Shaping a nanobody against a CcdB family protein

The starting design is a nanobody of 119 residues, set against a largely hydrophobic surface of a CcdB family protein from Nevskia.

Target sequence: MAQFRVYQNPRVAGRERIPFVLDVQSDVVELLPTRLVIPLVRDRLFPSRRIPRLNPGFSIKGHSVVLSPAEMGAVAASALVDPLADLSAQRTDIIAALDLLFTGI

Starting nanobody: QVKLEESGGGLVQAGRSLRLSCAASEHILRLFGMGWFRQAPGKERESVAVIIIVVDHKSYADSVKGRFTISRDNAKKTLYLQMNSLKPEDTAVYYCAALEIGSLDGLSWGQGTQVTVSS

Backbone model:
């Protein structure tokens, strides 16, 4: 299973702002022809009201990006090819952001 | 918009157990997460237990860890809260909540089910 793998954003039109997407889909949701992804937004193009616990930052292929859980969406599973990075070691920060999005703190 | 209906509340003696159920109108695959919240009279609504379905992660409020267990049955579109070793301070209206994948309207809420724990 490729949970927490990073891919190039399959939507070409959005790549200036969102160069990458993070696959967060668990095994429980694996039967769909789609994957749930969270945008990784270029740090300098992220809204000025970044909330660090909701929008943790990462370095991907030398690019500074932040997680944007509020913009989560589905993409075709076939569009997610050639993983560029693996954020499994940062699972705790990613899950904490998702918990915050759900609970509102 | 997902509709949620809680059941299983009632009056129970301290130290006993109760199981809450929450039926959802949407398939689990459409949900980012589900959870149980509670509100005691005169207090703010608080999170009790949450499953973030997309990452298959459960979390609990400190006050219920080791006593309460959240679980779900995807085929039945049902969320459960097993409440063991109940205390008078667990008395509250318990609400089921869900967030649909892709929704920006915030949580959907059930109408709530009363749990009353007597000494």
């Amino acid at each position: 299973m490729a949970q927490f793998r990073v891919y190039q954003n399959p939507r070409v039109a959005g790549r200036e702002r969102i160069p990458f997407v993070l696959d967060v889909q668990s095994d429980v949701v694996e039967l769909l022809p789609t994957r749930l992804v969270i945008p990784l937004v270029r740090d300098r193009l992220f809204p000025s009201r970044r909330i660090p616990r909701l929008n943790p930052g990462f370095s991907i292929k030398g690019h500074s990006v932040v997680l944007s859980p509020a913009e989560m969406g589905a993409v075709a599973a076939s569009a997610l090819v050639d993983p560029l990075a693996d954020l499994s070691a940062q699972r705790t920060d990613i899950i904490a952001a998702l918990d915050l999005l759900f609970t509102g703190i | 918009q997902v509709k949620l209906e809680e059941s299983g509340g009632g009056l129970v003696q301290a130290g006993r157990s109760l199981r809450l159920s929450c039926a959802a109108s949407e398939h689990i695959l459409r949900l980012f997460g589900m959870g149980w919240f509670r509100q005691a009279p005169g207090k703010e609504r608080e999170s009790v237990a949450v499953i973030i379905i997309v990452v298959d992660h459960k979390s609990y409020a400190d006050s219920v860890k080791g006593r309460f267990t959240i679980s779900r049955d995807n085929a039945k579109k049902t969320l459960y809260l097993q409440m063991n070793s109940l205390k008078p301070e667990d008395t509250a209206v318990y609400y089921c909540a869900a967030l649909e994948i892709g929704s920006l309207d915030g949580l959907s809420w059930g109408q709530g089910t009363q749990v009353t724990v007597s000494s």

Numbering runs sequentially along each chain, not by an antibody scheme. The nanobody's Phe32 (CDR1), Phe37 (framework), Val50 and Ile52 (CDR2), and Leu99 and Leu107 (CDR3) gather around Phe102, on a target helix. Its Val54 makes a backbone hydrogen bond with Ser26 in a target loop. All structures and binding outcomes here come from computation, and none has been measured. Each mutant is compared with the parent, the best design so far.

Q: The nanobody's CDR1 Leu29 touches target Val29 and Leu32, CDR2 His57 touches target Ile95, and CDR3 Ala98 grazes target Phe102. What does p.Leu29Ile + p.His57Ile + p.Ala98Asp do?

A: It is predicted to be damaging, and the mutant cannot be placed reliably. Burying aspartate's charge may be costly, but any of these mutations could be responsible.

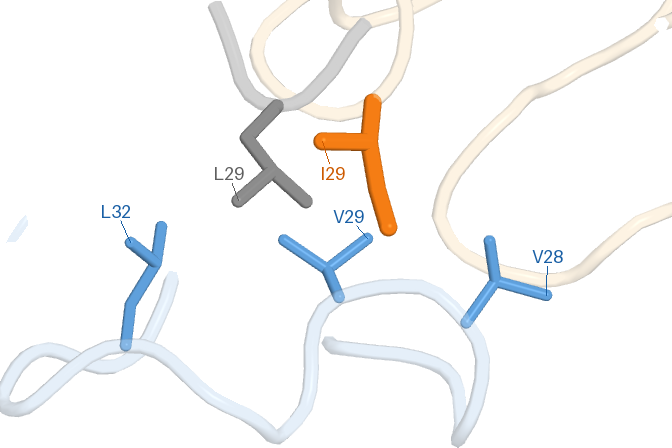
The p.Leu29Ile site near target Val28, Val29 and Leu32, overlaid on the parent's pose, with the old side chain gray, the new one orange and target residues blue. Each close-up shows one of several predicted models, with close polar atoms joined by dashes; the text goes by what most predictions agree on, which may be fewer bonds.

Q: In CDR2, Val55 rests against target Val24 and Leu98. How does p.Val55Asn fare?

A: The modelled interaction gets weaker, and the pose becomes uncertain. A polar amide probably suits these greasy neighbours less well than valine does.

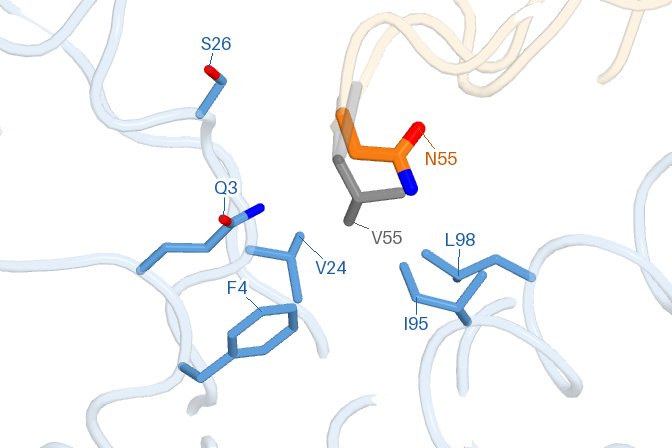
The p.Val55Asn site with target Val24, Ser26, Ile95 and Leu98.

Q: Also in CDR2, Ile52 meets target Leu98, Asp99 and Phe102, while Ser59 brushes target Asp99. What if both change along with Val55, in p.Ile52Pro + p.Val55Leu + p.Ser59His?

A: This is a poorer predicted binder, with no dependable pose. Proline could distort the backbone, or leucine could crowd its site; the effects cannot be separated.

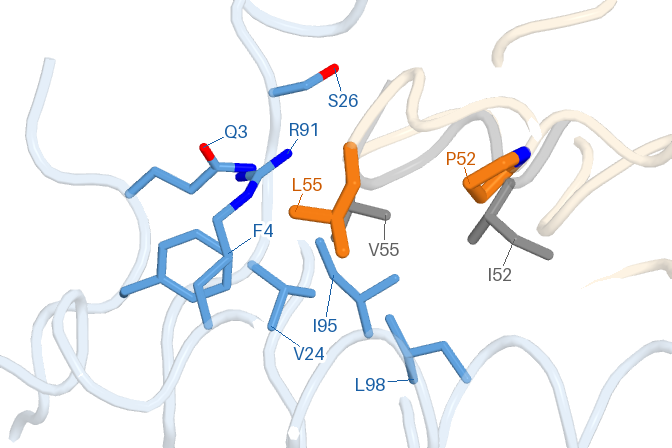
The p.Val55Leu and p.Ile52Pro sites near target Val24, Ile95 and Leu98, overlaid on the parent's pose.

Q: The nanobody's Phe32 lies against target Met72, Leu98, Leu101 and Phe102. What follows from p.Phe32Met?

A: It is predicted to be advantageous and becomes the parent. Methionine keeps these partners except Leu98. Nanobody Leu99 gains target Leu101, while nanobody Leu29 loses target Val29. A flexible hydrophobic chain may fit here more comfortably than a rigid ring.

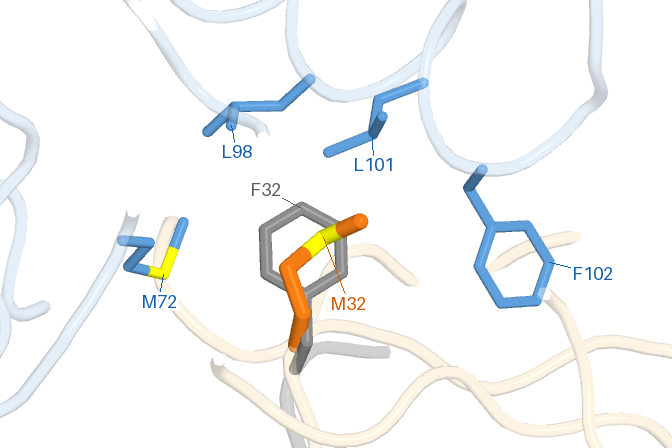
The p.Phe32Met site with target Met72, Leu98, Leu101 and Phe102.

Q: In this parent, CDR2 Ser59 hydrogen-bonds to Asp99 on the target helix. What about p.Ser59Arg?

A: The modelled interaction gets much stronger, and the mutation is carried forward. Arginine lies against target Asp99 and forms a salt bridge with it. Pairing opposite charges beside the hydrophobic patch probably explains the gain.

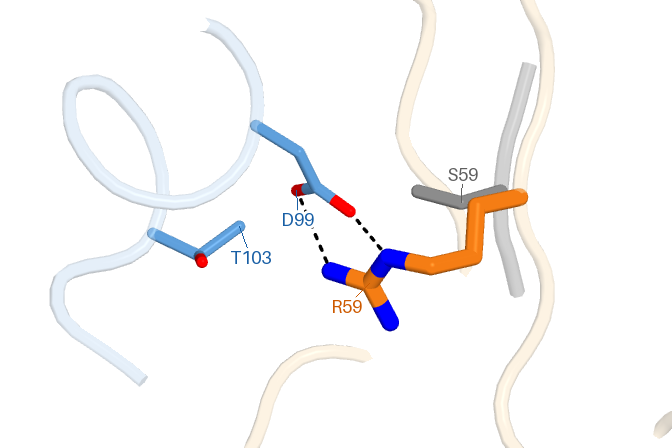
The p.Ser59Arg site with target Asp99 and Thr103.

Q: CDR1 Gly33 makes only glancing contact with target Phe102. What does a methyl group do, in p.Gly33Ala?

A: It is predicted to be tolerated, with essentially no change, so the parent stays. Alanine meets the ring, but nanobody Met32 and Ile52 lose it, so gains and losses may cancel.

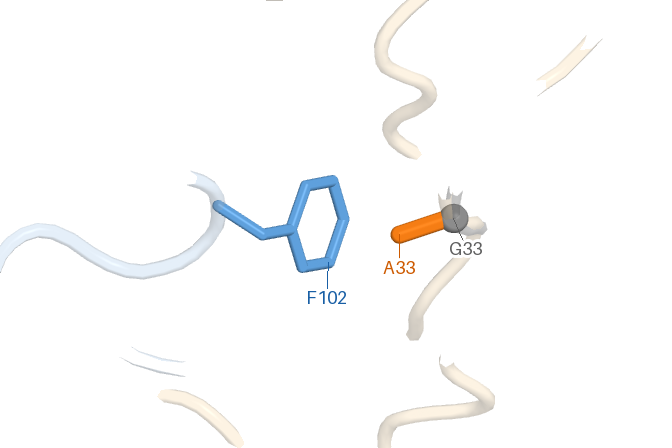
The p.Gly33Ala site with target Phe102.

Q: CDR2 Ile52 and His57 sit along the target helix, and CDR3 Leu99 touches target Leu101 and Phe102. Where does p.Ile52Val + p.His57Leu + p.Leu99Met rank?

A: Far lower, and the model finds no convincing placement. All the replacements are hydrophobic, which suggests that shape matters too, though no single mutation can be blamed.

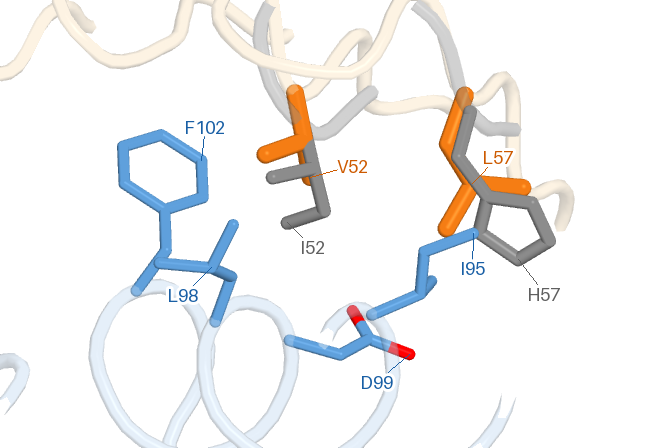
The p.Ile52Val and p.His57Leu sites with target Ile95, Leu98, Asp99 and Phe102.

Q: The nanobody's Gly33, Leu99 and Leu107 all border target Phe102, with Leu99 also reaching target Leu101. What comes of p.Gly33Ala + p.Leu99Tyr + p.Leu107Asn?

A: The combination is predicted to stabilize the complex, and all three are kept. Ala33 meets target Phe102, Tyr99 retains leucine's partners, and Asn107 both touches Phe102 and hydrogen-bonds to its backbone. Nanobody Phe37 gains target Thr103, and nanobody Ala97 gains the Phe102 ring as Ile52 loses it. Alanine alone was neutral, so the CDR3 mutations probably matter, perhaps through the new hydrogen bond.

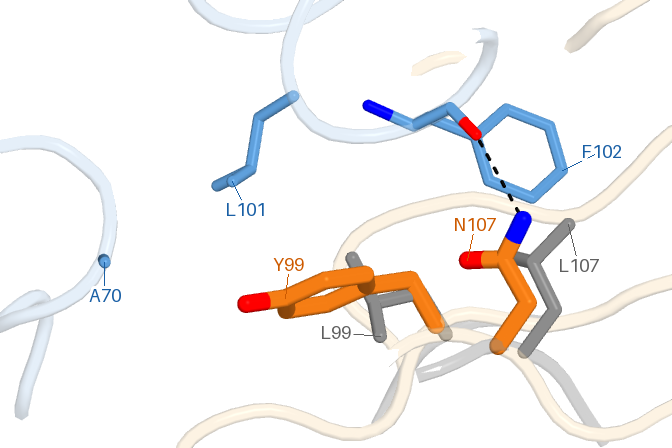
The p.Leu99Tyr and p.Leu107Asn sites with target Ala70, Leu101 and Phe102.

Q: CDR1 Ala33 now rests on target Phe102. How does p.Ala33Pro compare?

A: It is a much poorer predicted binder. Proline still touches the ring, and new contacts appear, including a salt bridge from nanobody Arg30 to target Glu30. However, nanobody Met32, Val54 and Asp56 lose target Leu101, Met72 and Val28, respectively. Proline's constrained backbone may shift the surrounding loops.

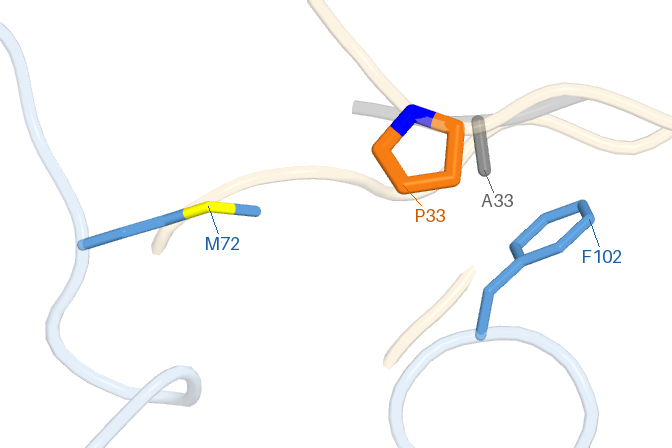
The p.Ala33Pro site with target Met72 and Phe102.

Q: CDR1 Gly35 skims target Phe102, CDR2 Val50 presses on it, and CDR3 Asn107 bonds to its backbone. What happens with p.Gly35His + p.Val50Ile + p.Asn107Leu?

A: The modelled interaction gets far weaker, with no trustworthy pose. Leucine cannot make asparagine's side-chain hydrogen bond, and histidine may crowd the pocket, but neither explanation is isolated here.

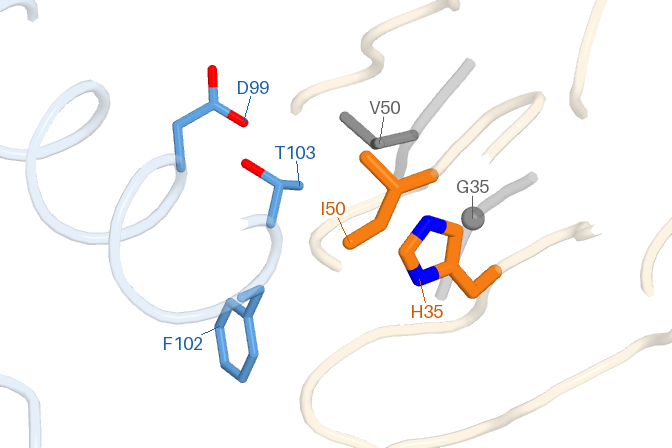
The p.Val50Ile and p.Gly35His sites with target Asp99, Phe102 and Thr103.

Q: CDR2 Arg59 forms the salt bridge with target Asp99. What is the effect of p.Arg59Thr?

A: It is predicted to be severely damaging. Threonine scarcely reaches the aspartate. Together with the earlier serine comparison, this suggests that the site needs length and positive charge, which a short hydroxyl side chain cannot supply.

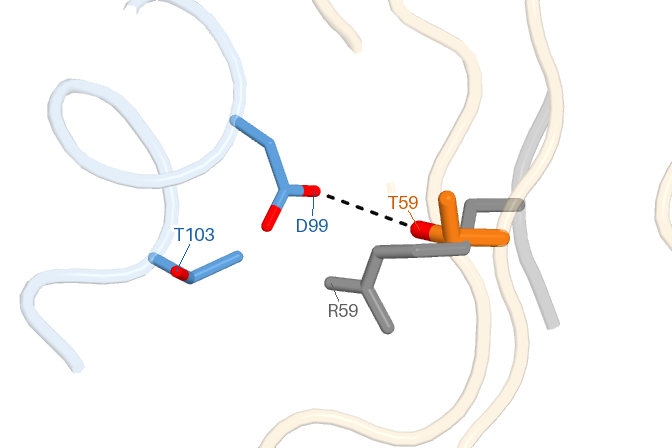
The p.Arg59Thr site with target Asp99 and Thr103.

Q: The nanobody's Ala33 and Val50 flank target Phe102, and its Val55 currently touches target Ile95 and Leu98. How does p.Ala33Tyr + p.Val50Tyr + p.Val55Tyr do?

A: It ranks much lower, and its position on the target is unresolved. Large rings replacing small side chains probably overfill the interface, though which matters most is unknown.

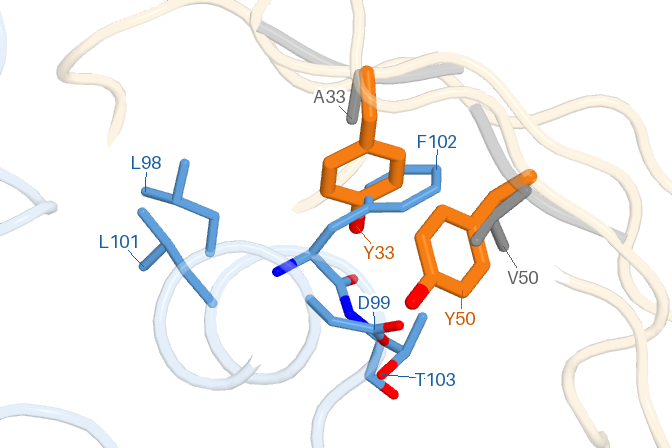
The p.Val50Tyr and p.Ala33Tyr sites near target Leu98, Leu101 and Phe102, overlaid on the parent's pose.

Q: The nanobody's Met32 touches target Met72 and Leu101, its Ala33 target Phe102, and its Ile52 target Leu98 and Asp99. What about p.Met32Glu + p.Ala33Gly + p.Ile52Val?

A: This is predicted to destabilize the complex greatly, and no reliable pose emerges. Glutamate's charge among hydrophobic residues is a plausible cause, although the other mutations also remove packing surface.

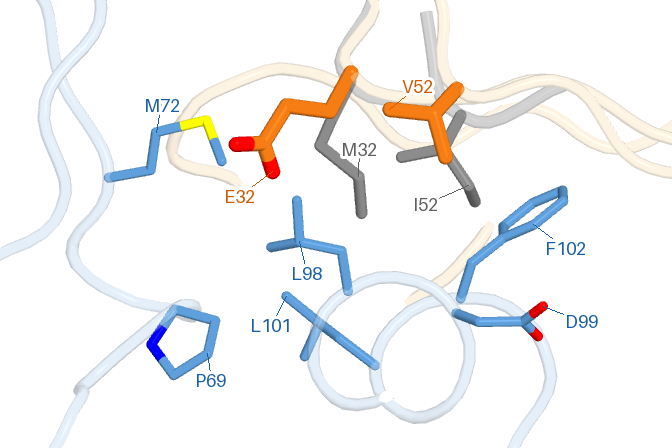
The p.Met32Glu and p.Ile52Val sites near target Met72, Leu98 and Leu101, overlaid on the parent's pose.

Q: CDR2 Val50 touches target Phe102, whereas CDR2 Lys58 and CDR3 Leu104 have no lasting target contact. What does p.Val50Leu + p.Lys58Thr + p.Leu104Thr bring?

A: A better predicted binder, which becomes the parent. Leu50 stays on the ring, neither threonine steadily engages the target, and nanobody Val55 regains target Val24. Leucine may fill the pocket better, but indirect effects of the threonines cannot be excluded.

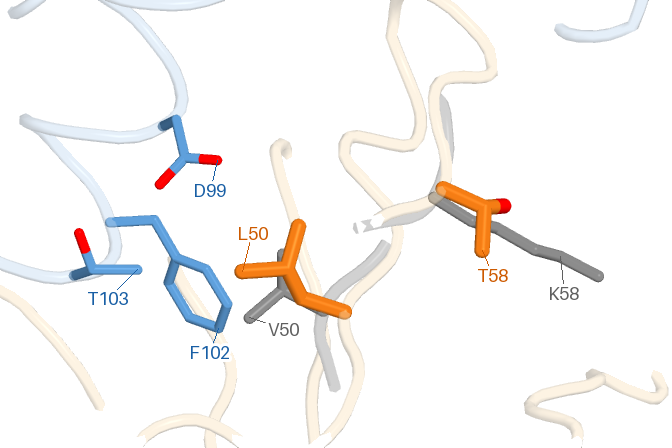
The p.Val50Leu and p.Lys58Thr sites with target Asp99, Phe102 and Thr103.

Q: CDR3 Asn107 touches target Phe102 and hydrogen-bonds to its backbone. What does p.Asn107Met do?

A: The modelled interaction gets much weaker. Methionine keeps the packing but loses the hydrogen bond. Nanobody Phe37 and Leu50 leave the ring and Met32 leaves target Leu101, although nanobody Ile52 and Val54 gain contacts. Asparagine's bond probably helps hold the pocket in register.

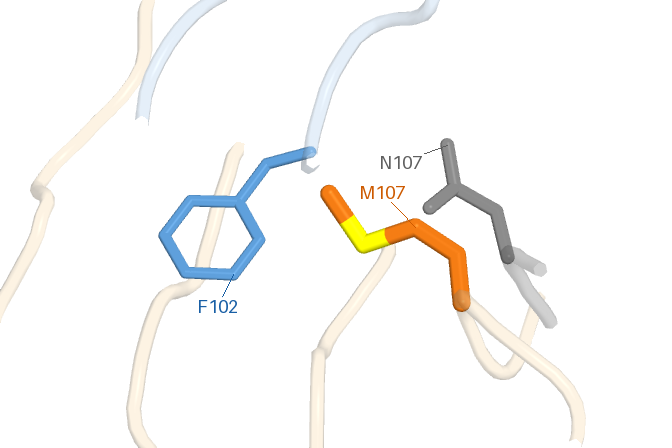
The p.Asn107Met site with target Phe102.

Q: CDR1 Leu29 lies against Val29 and Leu31 in a target loop. How does p.Leu29Phe fare?

A: It ranks about the same, and the parent is retained. Phenylalanine keeps target Val29 and trades Leu31 for Glu30, suggesting that this spot has room for a ring but gains little from it.

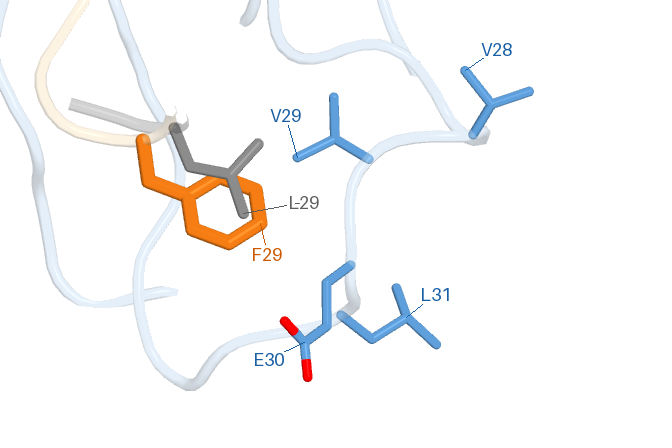
The p.Leu29Phe site with target Val29, Glu30 and Leu31.

The best design carries p.Phe32Met + p.Gly33Ala + p.Val50Leu + p.Lys58Thr + p.Ser59Arg + p.Leu99Tyr + p.Leu104Thr + p.Leu107Asn. It is a far better predicted binder than the start, with a confidently modelled interface.

Final nanobody: QVKLEESGGGLVQAGRSLRLSCAASEHILRLMAMGWFRQAPGKERESVALIIIVVDHTRYADSVKGRFTISRDNAKKTLYLQMNSLKPEDTAVYYCAAYEIGSTDGNSWGQGTQVTVSS

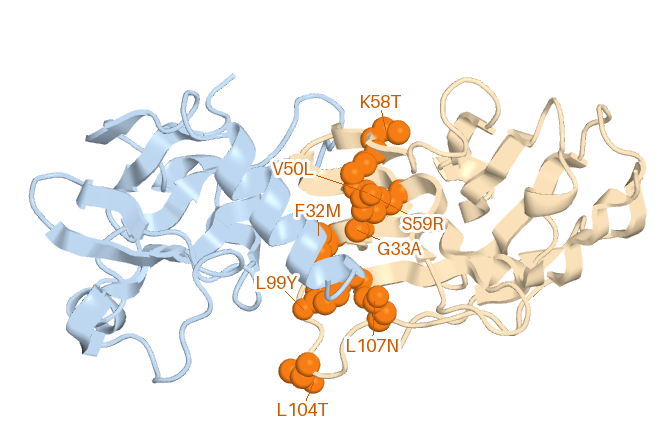
The whole final complex, with the target pale blue, the nanobody pale orange and side chains that differ from the start as orange spheres.

What does this target want? The predictions favor a fitted, mostly hydrophobic pocket around target Phe102, lined by nanobody Ala33, Phe37, Leu50, Ala97 and Tyr99, with flexible Met32 against target Met72 and Leu101. They also favor two polar anchors, each supported by single mutations: long, positive Arg59 for target Asp99, and the amide of Asn107 for the backbone of target Phe102. The nanobody's aliphatic Ile52, Val54, Val55 and Ile101 cover the neighbouring hydrophobic surface, and Val54 keeps its backbone bond to target Ser26.

On the nanobody, the predictions argue against proline at 33, asparagine at 55, a short side chain at 59 and a purely hydrophobic one at 107. Less certainly, since the evidence comes from combined mutations, they discourage negative charges in the hydrophobic patch and large rings where small residues line it.